# Mutating a nanobody against a DUF35 protein

The target, a DUF35 domain-containing protein from Pseudomonadota: MSNDQAPKDYRESLIHLEYQYTAGSATTTFLNQVKEGRLVGQACPKCQAVYVPPRGSCPRDGIATTIEVPLTDKGCIESFTVVHIPIPGNPIVPPYVCAMVRLDKANISFLHLIQGVEIDNIRIGMRIQAVWKPKEEWTHSLENIKWFAPIDEPDIDVSTLRFQAS

The starting nanobody: QVQLVESGGGLVQAGGSLRLSCAASGYTDSILLWGWFRQAPGKEREGVAAMIINFGLLLYADSVKGRFTISRDKGKNTVYLQMDSLKPEDTATYYCAAISRQQDGSLTLQWGQGTQVTVSS

Modelled complex:
């Protein structure tokens, strides 16, 4: 009993916890908003690049991303692949599409699922919107969004977005 | 391309522990999702645990929650699967996999070679 409380494990855990807390503070803030059905990016005060999910700093300028930017849940498909393996903890049956989703006004993209369209009809630049789980199932996770699905808007030219995000 | 190399498989008694490692080389900054999958004889390959690299989102199959922990060492470009309280039904070939963004913007899925985990009763 008494020896199992040795400070060695505490010291290693404290160092790891401090590092994770610093790196994860922006993530925690973001996921708190996702729990409430909101997507809030962070912008760099120097170059105005909008990061979602935010990481707490701007990799271009090396400074904190201090400006909160509310975003909609609309965007486009920047790139995609067809996946033939099951997702841990998710009942979706392969094959399915994973895509880099670029939300409107964002300068980076993130990985999520595409549904509601035949795989052969998916296009780079296709306009999409989040399909959310019922509110009573929401947690602190991007899994609150089940997938993104097409909306009836013209495709965009993703090369213009890539320039802005660089 | 990203290359993935697994290690750490073996034979273990029920209730025991193993730690799997998956080291990545090549364009490792391009990895978007990194995780572990398994396939038992005569069964379909299933997801075990995965990490979305952007902000460290962790996903687990219900059958392993509370027993398995995925983690990453950025400095070594390695993802780990700590497997505790192992059961005979965890016996399978375990595969490391990653979804990566290529230079041309396309997404690809890469697999490791697999490592055998056998849990005896």
């Amino acid at each position: 009993m008494s020896n199992d409380q040795a400070p060695k494990d505490y010291r290693e855990s404290l160092i790891h916890l401090e590092y994770q807390y610093t790196a994860g503070s922006a993530t925690t803030t973001f996921l708190n908003q996702v729990k409430e059905g909101r997507l809030v990016g962070q912008a760099c005060p120097k170059c105005q690049a909008v990061y979602v999910p935010p990481r707490g700093s701007c990799p271009r300028d090396g400074i904190a991303t201090t400006i909160e930017v509310p975003l909609t849940d609309k965007g486009c498909i920047e790139s995609f692949t067809v996946v033939h393996i099951p997702i841990p903890g998710n009942p979706i049956v392969p094959p399915y599409v994973c895509a880099m989703v670029r939300l409107d006004k964002a300068n980076i993209s993130f990985l999520h699922l595409i549904q509601g369209v035949e795989i052969d009809n998916i296009r780079i630049g296709m306009r999409i919107q989040a399909v959310w789980k019922p509110k009573e199932e929401w947690t602190h996770s991007l899994e609150n969004i089940k997938w993104f699905a097409p909306i009836d808007e013209p495709d965009i030219d993703v090369s213009t977005l890539r320039f802005q995000a660089s | 391309q990203v290359q993935l190399v697994e290690s750490g498989g073996g034979l273990v008694q029920a209730g025991g522990s193993l730690r799997l490692s998956c080291a990545a080389s090549g364009y490792t900054d391009s990895i978007l999702l990194w995780g572990w999958f398994r396939q038992a004889p005569g069964k379909e390959r299933e997801g075990v645990a995965a990490m979305i690299i952007n902000f460290g989102l962790l996903l687990y199959a219900d059958s392993v929650k509370g027993r398995f922990t995925i983690s990453r060492d950025k400095g070594k470009n390695t993802v780990y699967l700590q497997m505790d309280s192992l059961k005979p039904e965890d016996t399978a070939t375990y595969y490391c996999a990653a979804i990566s963004r290529q230079q041309d913007g396309s997404l690809t899925l890469q697999w490791g070679q697999g490592t055998q985990v056998t849990v005896s009763s």

The site centers on target strands E78–T81, C98–M100 and F110–H112, which offer hydrophobic side chains and backbone hydrogen-bonding groups. Around them lie the target's I85–G89 loop, loop residues P53 and R55, and helical residues L142 and E143.

All structures and binding effects here are inferred by computation, not observed. Numbering is sequential along each chain and follows no antibody scheme. Mutations are always in the binder, and each variant is built from and compared with the incumbent, the best design so far.

## L32I + L33R + F55M

Here's what L32I + L33R + F55M does to this binder: it sharply lowers predicted affinity. In the incumbent, CDR1 residues L32 and L33 cover target L111, while CDR2's F55 rests against target L31, P53 and L142. The variant cannot be placed reliably and is dropped. Arginine's charge may suit the hydrophobic patch poorly, but its effect is not isolated.

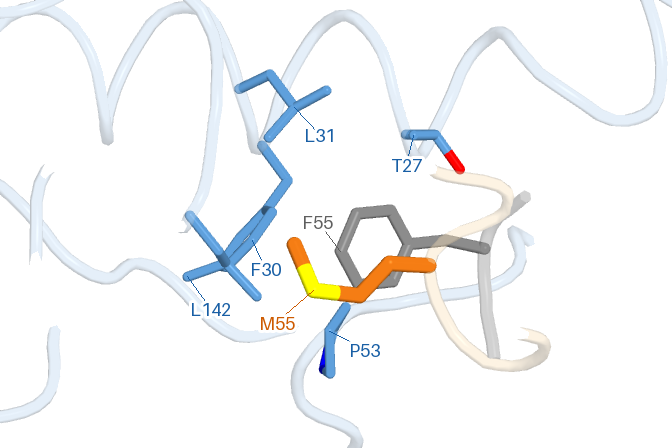
F55M laid onto the earlier pose, with the old side chain gray, the new one orange, and target residues including L31, P53 and L142 blue. Only one of the repeated predictions is pictured each time, with dashes for its possible hydrogen bonds; a bond that most other predictions lack is treated as absent in the text.

## L107F

L107F likely favors complex formation, according to the prediction. This CDR3 residue keeps its packing against target S79–T81 and M100, losing target A99 and a backbone hydrogen bond to T81. Meanwhile, binder I99 reaches target V83 and binder R101 bonds to target S79, so the benefit may come from a wider rearrangement. The variant becomes the incumbent.

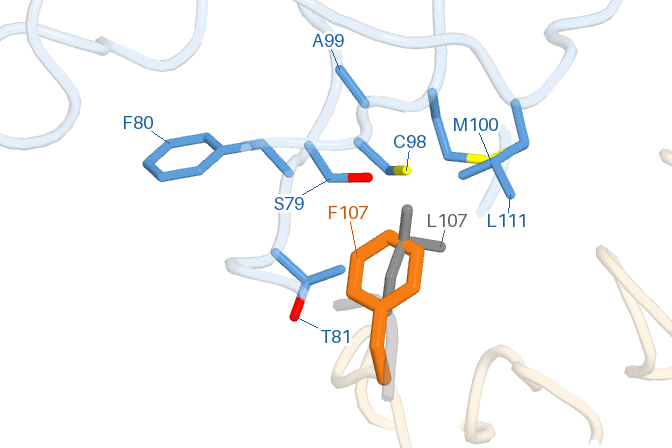
L107F beside target S79–T81, A99 and M100.

## N54S + L58V + G105L + L109I

Predicted affinity for N54S + L58V + G105L + L109I goes down steeply. Of the original residues, only binder L109 makes a firm contact, with target I85. No dependable complex emerges to explain the loss, and the incumbent stays.

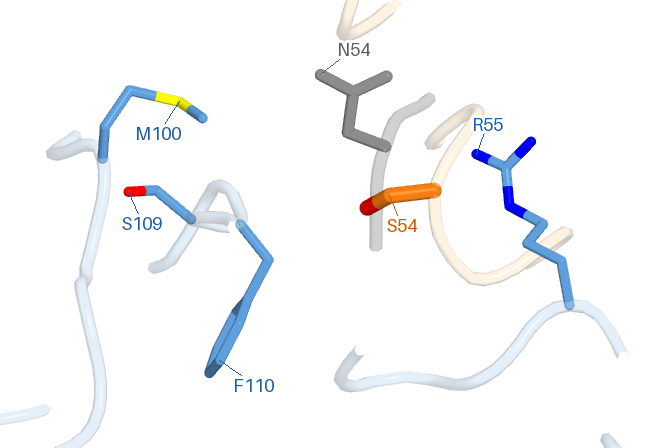
N54S with target R55, S109 and F110.

## L32H + N54D + F107L

Following L32H + N54D + F107L, modelled binding is greatly enhanced. Binder N54 only grazed target P53 and R55, whereas D54 lies against target F110 and hydrogen-bonds to the L111 backbone. Binder H32 still covers target M100 and L111, and the restored L107 regains target A99. A carboxylate accepting a backbone hydrogen bond is a plausible contributor, though credit belongs to the set. All three mutations carry forward.

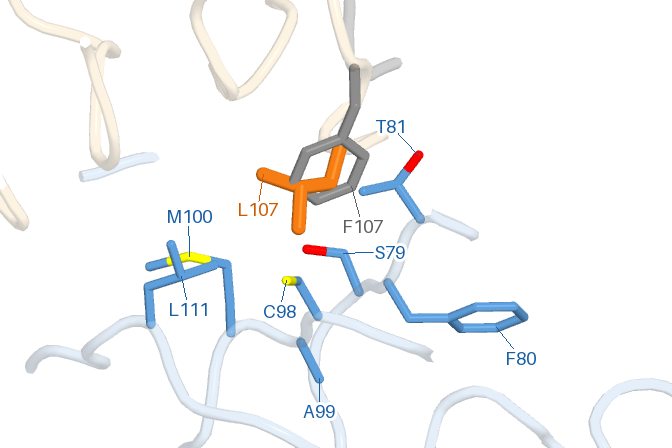
F107L beside target S79–T81, A99 and M100.

## L107S

Here's what L107S does: it keeps predicted affinity about the same. Serine gives up leucine's packing against target T81, A99 and M100, but still touches F80 and hydrogen-bonds to S79. The polar contact may offset the lost packing. The incumbent keeps leucine.

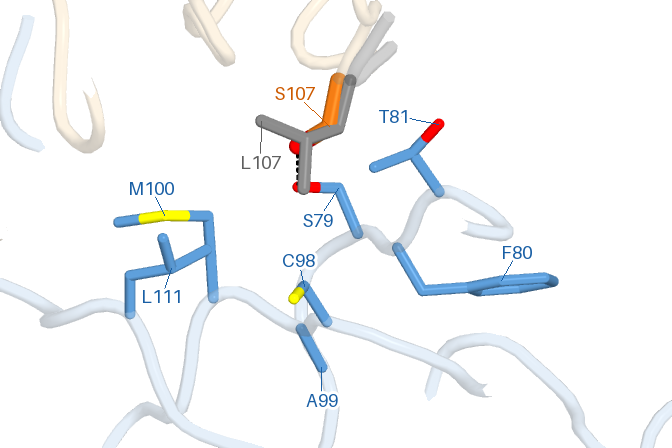
L107S with target S79, F80 and T81.

## L58T

L58T is expected to leave complex formation essentially unaffected. Neither side chain at this CDR2 position engages the target consistently, and the incumbent stands.

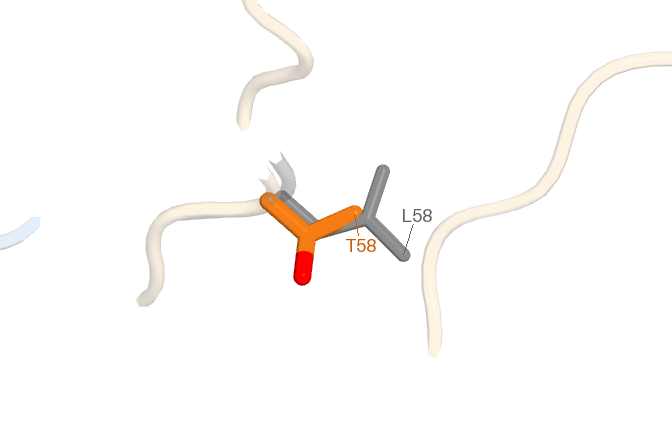
L58T, with no target residue near enough to draw.

## H32K + L57G + L58T + R101F

Predicted affinity for H32K + L57G + L58T + R101F falls sharply. In CDR3, R101F trades a salt bridge to target E78 and a hydrogen bond to S109 for packing against target S79 and M100. Binder K32 brings charge to hydrophobic target M100 and L111, binder G57 loses target E143, and binder D54 releases target F110 and L111. Any of these could contribute, and the variant is discarded.

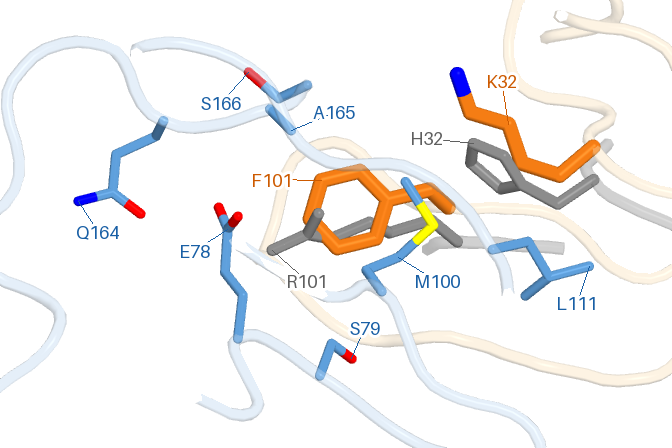
R101F and H32K with target E78, S79, M100 and L111.

## I52V

Following I52V, computed binding is largely unaltered. Shortening this CDR2 side chain removes a glancing contact with target L111, and binder F55 leaves target P53. Neither contact appears essential. The incumbent retains I52.

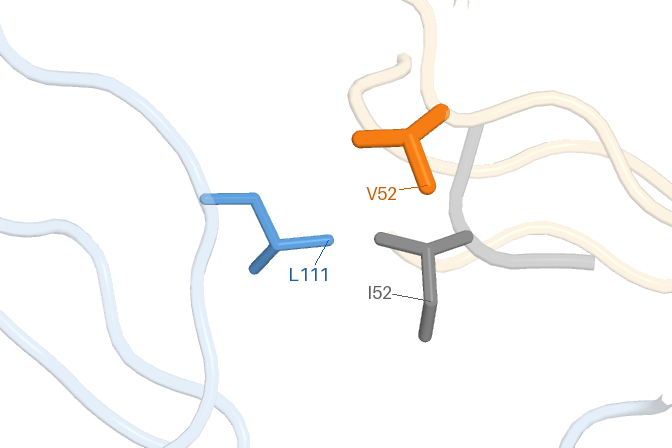
I52V near target L111.

## L59I + G105K + L107F + T108I

Here's what L59I + G105K + L107F + T108I does: it greatly lowers expected affinity. Binder L59 originally meets target P88, and the three CDR3 positions lie along target S79–T81. The variant finds no convincing placement and is dropped. Since L107F helped earlier, the other mutations or the changed background may be responsible.

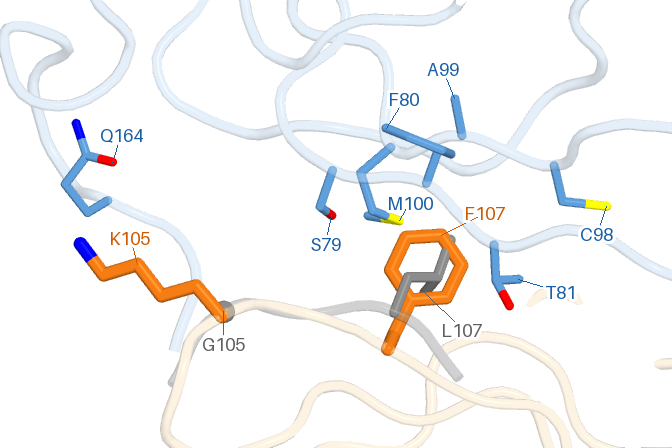
L107F and G105K with target S79–T81 and M100.

## F55W + L58T + S100V + R101Y

F55W + L58T + S100V + R101Y is predicted to favor complex formation. Binder W55 keeps target L142, exchanges P53 for H112 and E143, and hydrogen-bonds to the target's L111 backbone. Binder Y101 replaces the salt bridge to target E78 with a hydrogen bond and lies against target S79 and M100. Both rings combine a broad surface with a polar group, which may suit these mixed patches. Binder T58 and V100 make no lasting contact. All four mutations enter the incumbent.

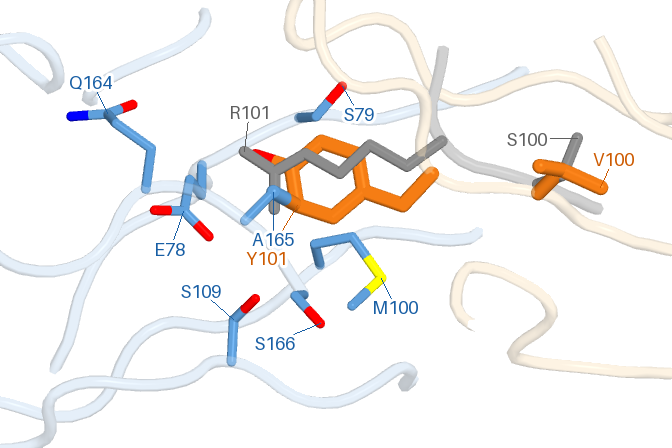
R101Y and S100V with target E78, S79, M100 and S109.

## D54K + Y101K + L107Y

Predicted affinity for D54K + Y101K + L107Y drops steeply. D54K reverses the charge beside the target's L111 backbone, Y101K removes the ring against target E78 and M100, and L107Y adds bulk over target S79–T81. With no reliable structure, these remain possible causes. The incumbent holds.

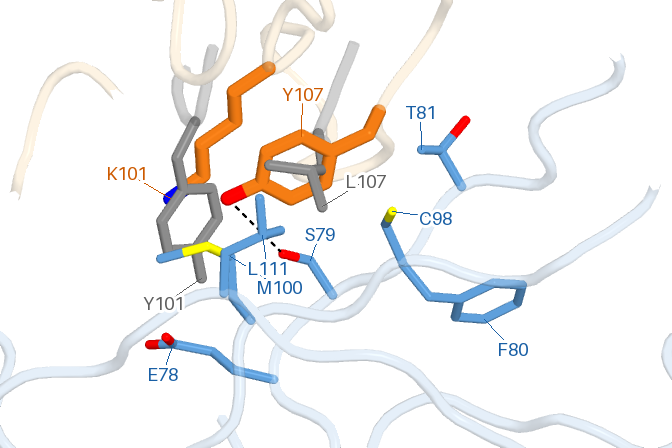
L107Y and Y101K with target E78–T81 and M100.

## G105L

Following G105L, modelled binding is about the same. This CDR3 position bonds to target S79 through its backbone, which leucine also does. The incumbent keeps glycine.

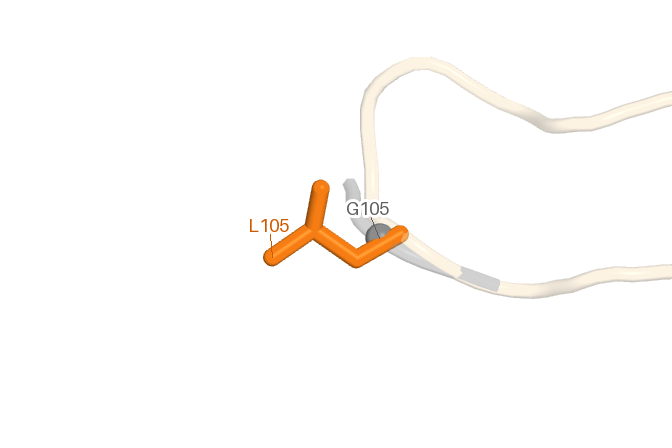
G105L, with no target residue close enough to show.

## L57G

Here's what L57G does: it leaves predicted affinity roughly unchanged. This CDR2 position loses target E143. Binder W55 shifts toward target P53 and S141, giving up H112 and the L111 hydrogen bond, while binder Y60 gains a backbone bond to target G89. These exchanges may cancel out, and L57 stays.

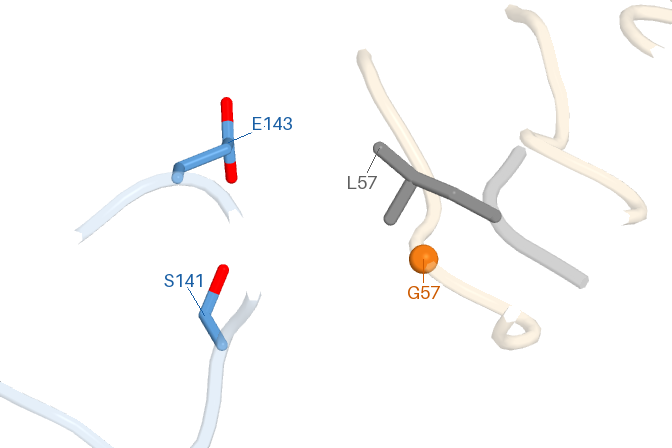
L57G near target S141 and E143.

## I53P + D54E + L57D + L59V

I53P + D54E + L57D + L59V is expected to strongly disfavor complex formation. No trustworthy complex is obtained, so explanations are tentative. Proline may distort CDR2 where its backbone bonds to target R55, glutamate may be too long for the bond to target L111, and binder D57 may repel target E143. None is kept.

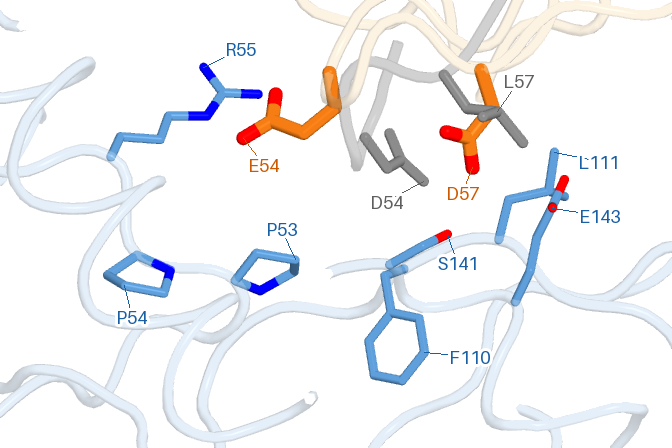
D54E and L57D with target R55, F110, L111 and E143.

## L33S + D54E + L107H

Predicted affinity for L33S + D54E + L107H goes far down. The replaced leucines cover target I87 and L111 from CDR1, and target S79–T81, A99 and M100 from CDR3. The variant's own contacts are uncertain. D54E again accompanies a large loss, which is suggestive but does not isolate it. The incumbent remains.

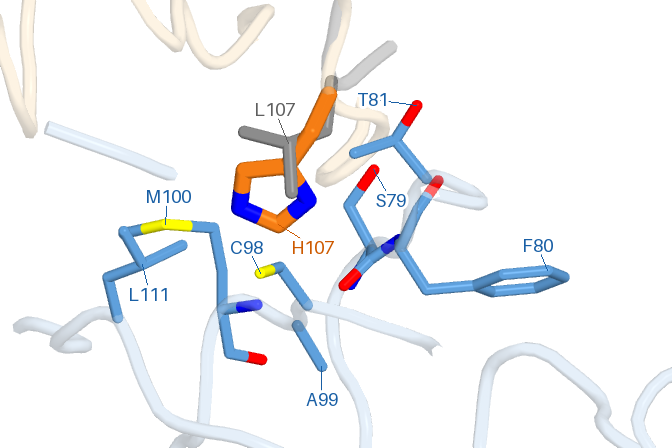
L107H laid onto the earlier pose, with target S79–T81, A99 and M100.

## W55F

Following W55F, computed binding is reduced. Phenylalanine contacts target P53, F110, H112 and L142, but loses E143 and the hydrogen bond to the L111 backbone. Binder L33 also leaves target I87. Aromatic packing alone seems unable to replace tryptophan, which is retained.

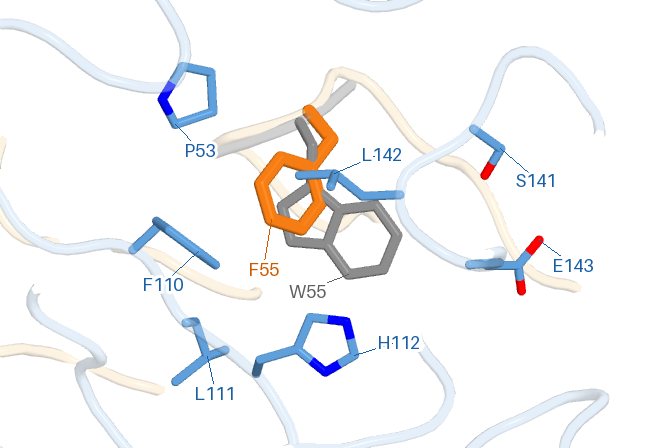
W55F among target P53, F110–H112, L142 and E143.

## W55H

Here's what W55H does: it keeps expected affinity about level. Histidine preserves the bond to the target's L111 backbone, touches H112 and L142, and hydrogen-bonds to E143. A ring NH, absent from phenylalanine, may be the useful feature, although the L57G variant loses the L111 bond without evident cost. The incumbent keeps W55.

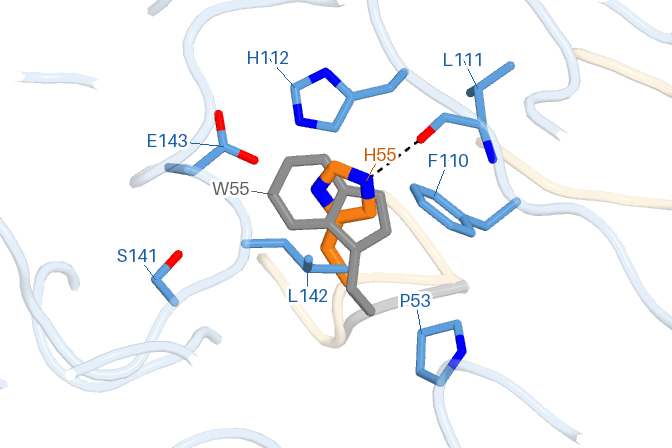
W55H among target L111, H112, L142 and E143.

## Y101V

Y101V is predicted to leave complex formation largely unaffected. Valine touches only target M100, and the backbone bonds from binder G105 and L107 to target S79 disappear. The contacts do not explain why this costs so little, but engaging target E78 appears optional here. Y101 stays.

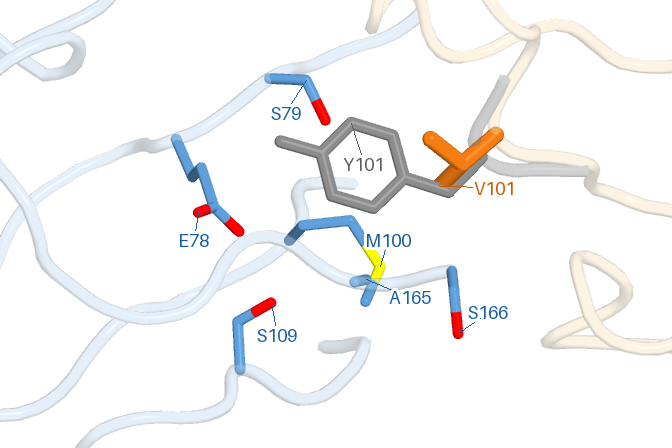
Y101V with target E78, S79 and M100.

## L32H + N54D + F55W + L58T + S100V + R101Y

The best design carries these mutations, has a confidently modelled interface, and is predicted to bind far better than the start.

Its sequence: QVQLVESGGGLVQAGGSLRLSCAASGYTDSIHLWGWFRQAPGKEREGVAAMIIDWGLTLYADSVKGRFTISRDKGKNTVYLQMDSLKPEDTATYYCAAIVYQQDGSLTLQWGQGTQVTVSS

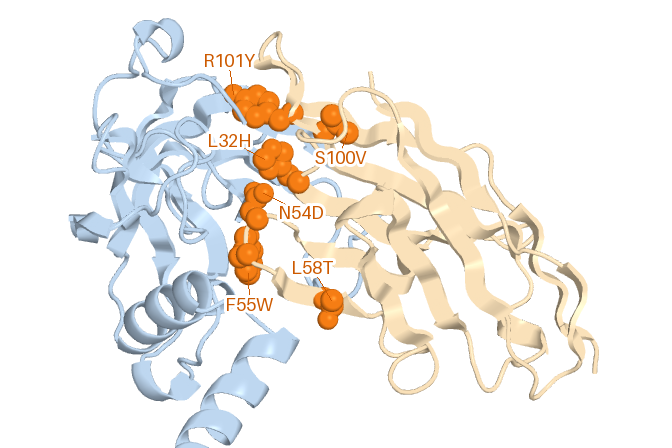
The whole complex, with the target pale blue, the binder pale orange, and side chains that differ from the start as orange spheres.

## What this target wants

The predictions favor hydrophobic coverage of the target's strands, edged with hydrogen bonds to its backbone. Binder H32, L33 and I99 surround target L111, and binder L107 spans target S79–T81, A99 and M100. Framework residues F37, R45, A50 and W111 meet the target's I85–P88 stretch, though none is tested by mutation.

The clearest preference is at binder position 55, for an aromatic ring that can donate a hydrogen bond: tryptophan or histidine. Aspartate appears favored at binder position 54, but that evidence comes only from combined mutations. CDR3 is more permissive, accepting V101, L105 or S107 individually.

The predictions argue against reverting binder W55 to phenylalanine. More tentatively, they discourage positive charge at binder positions 32 and 33, a longer or positive side chain at 54, and proline at 53 or an acid at 57.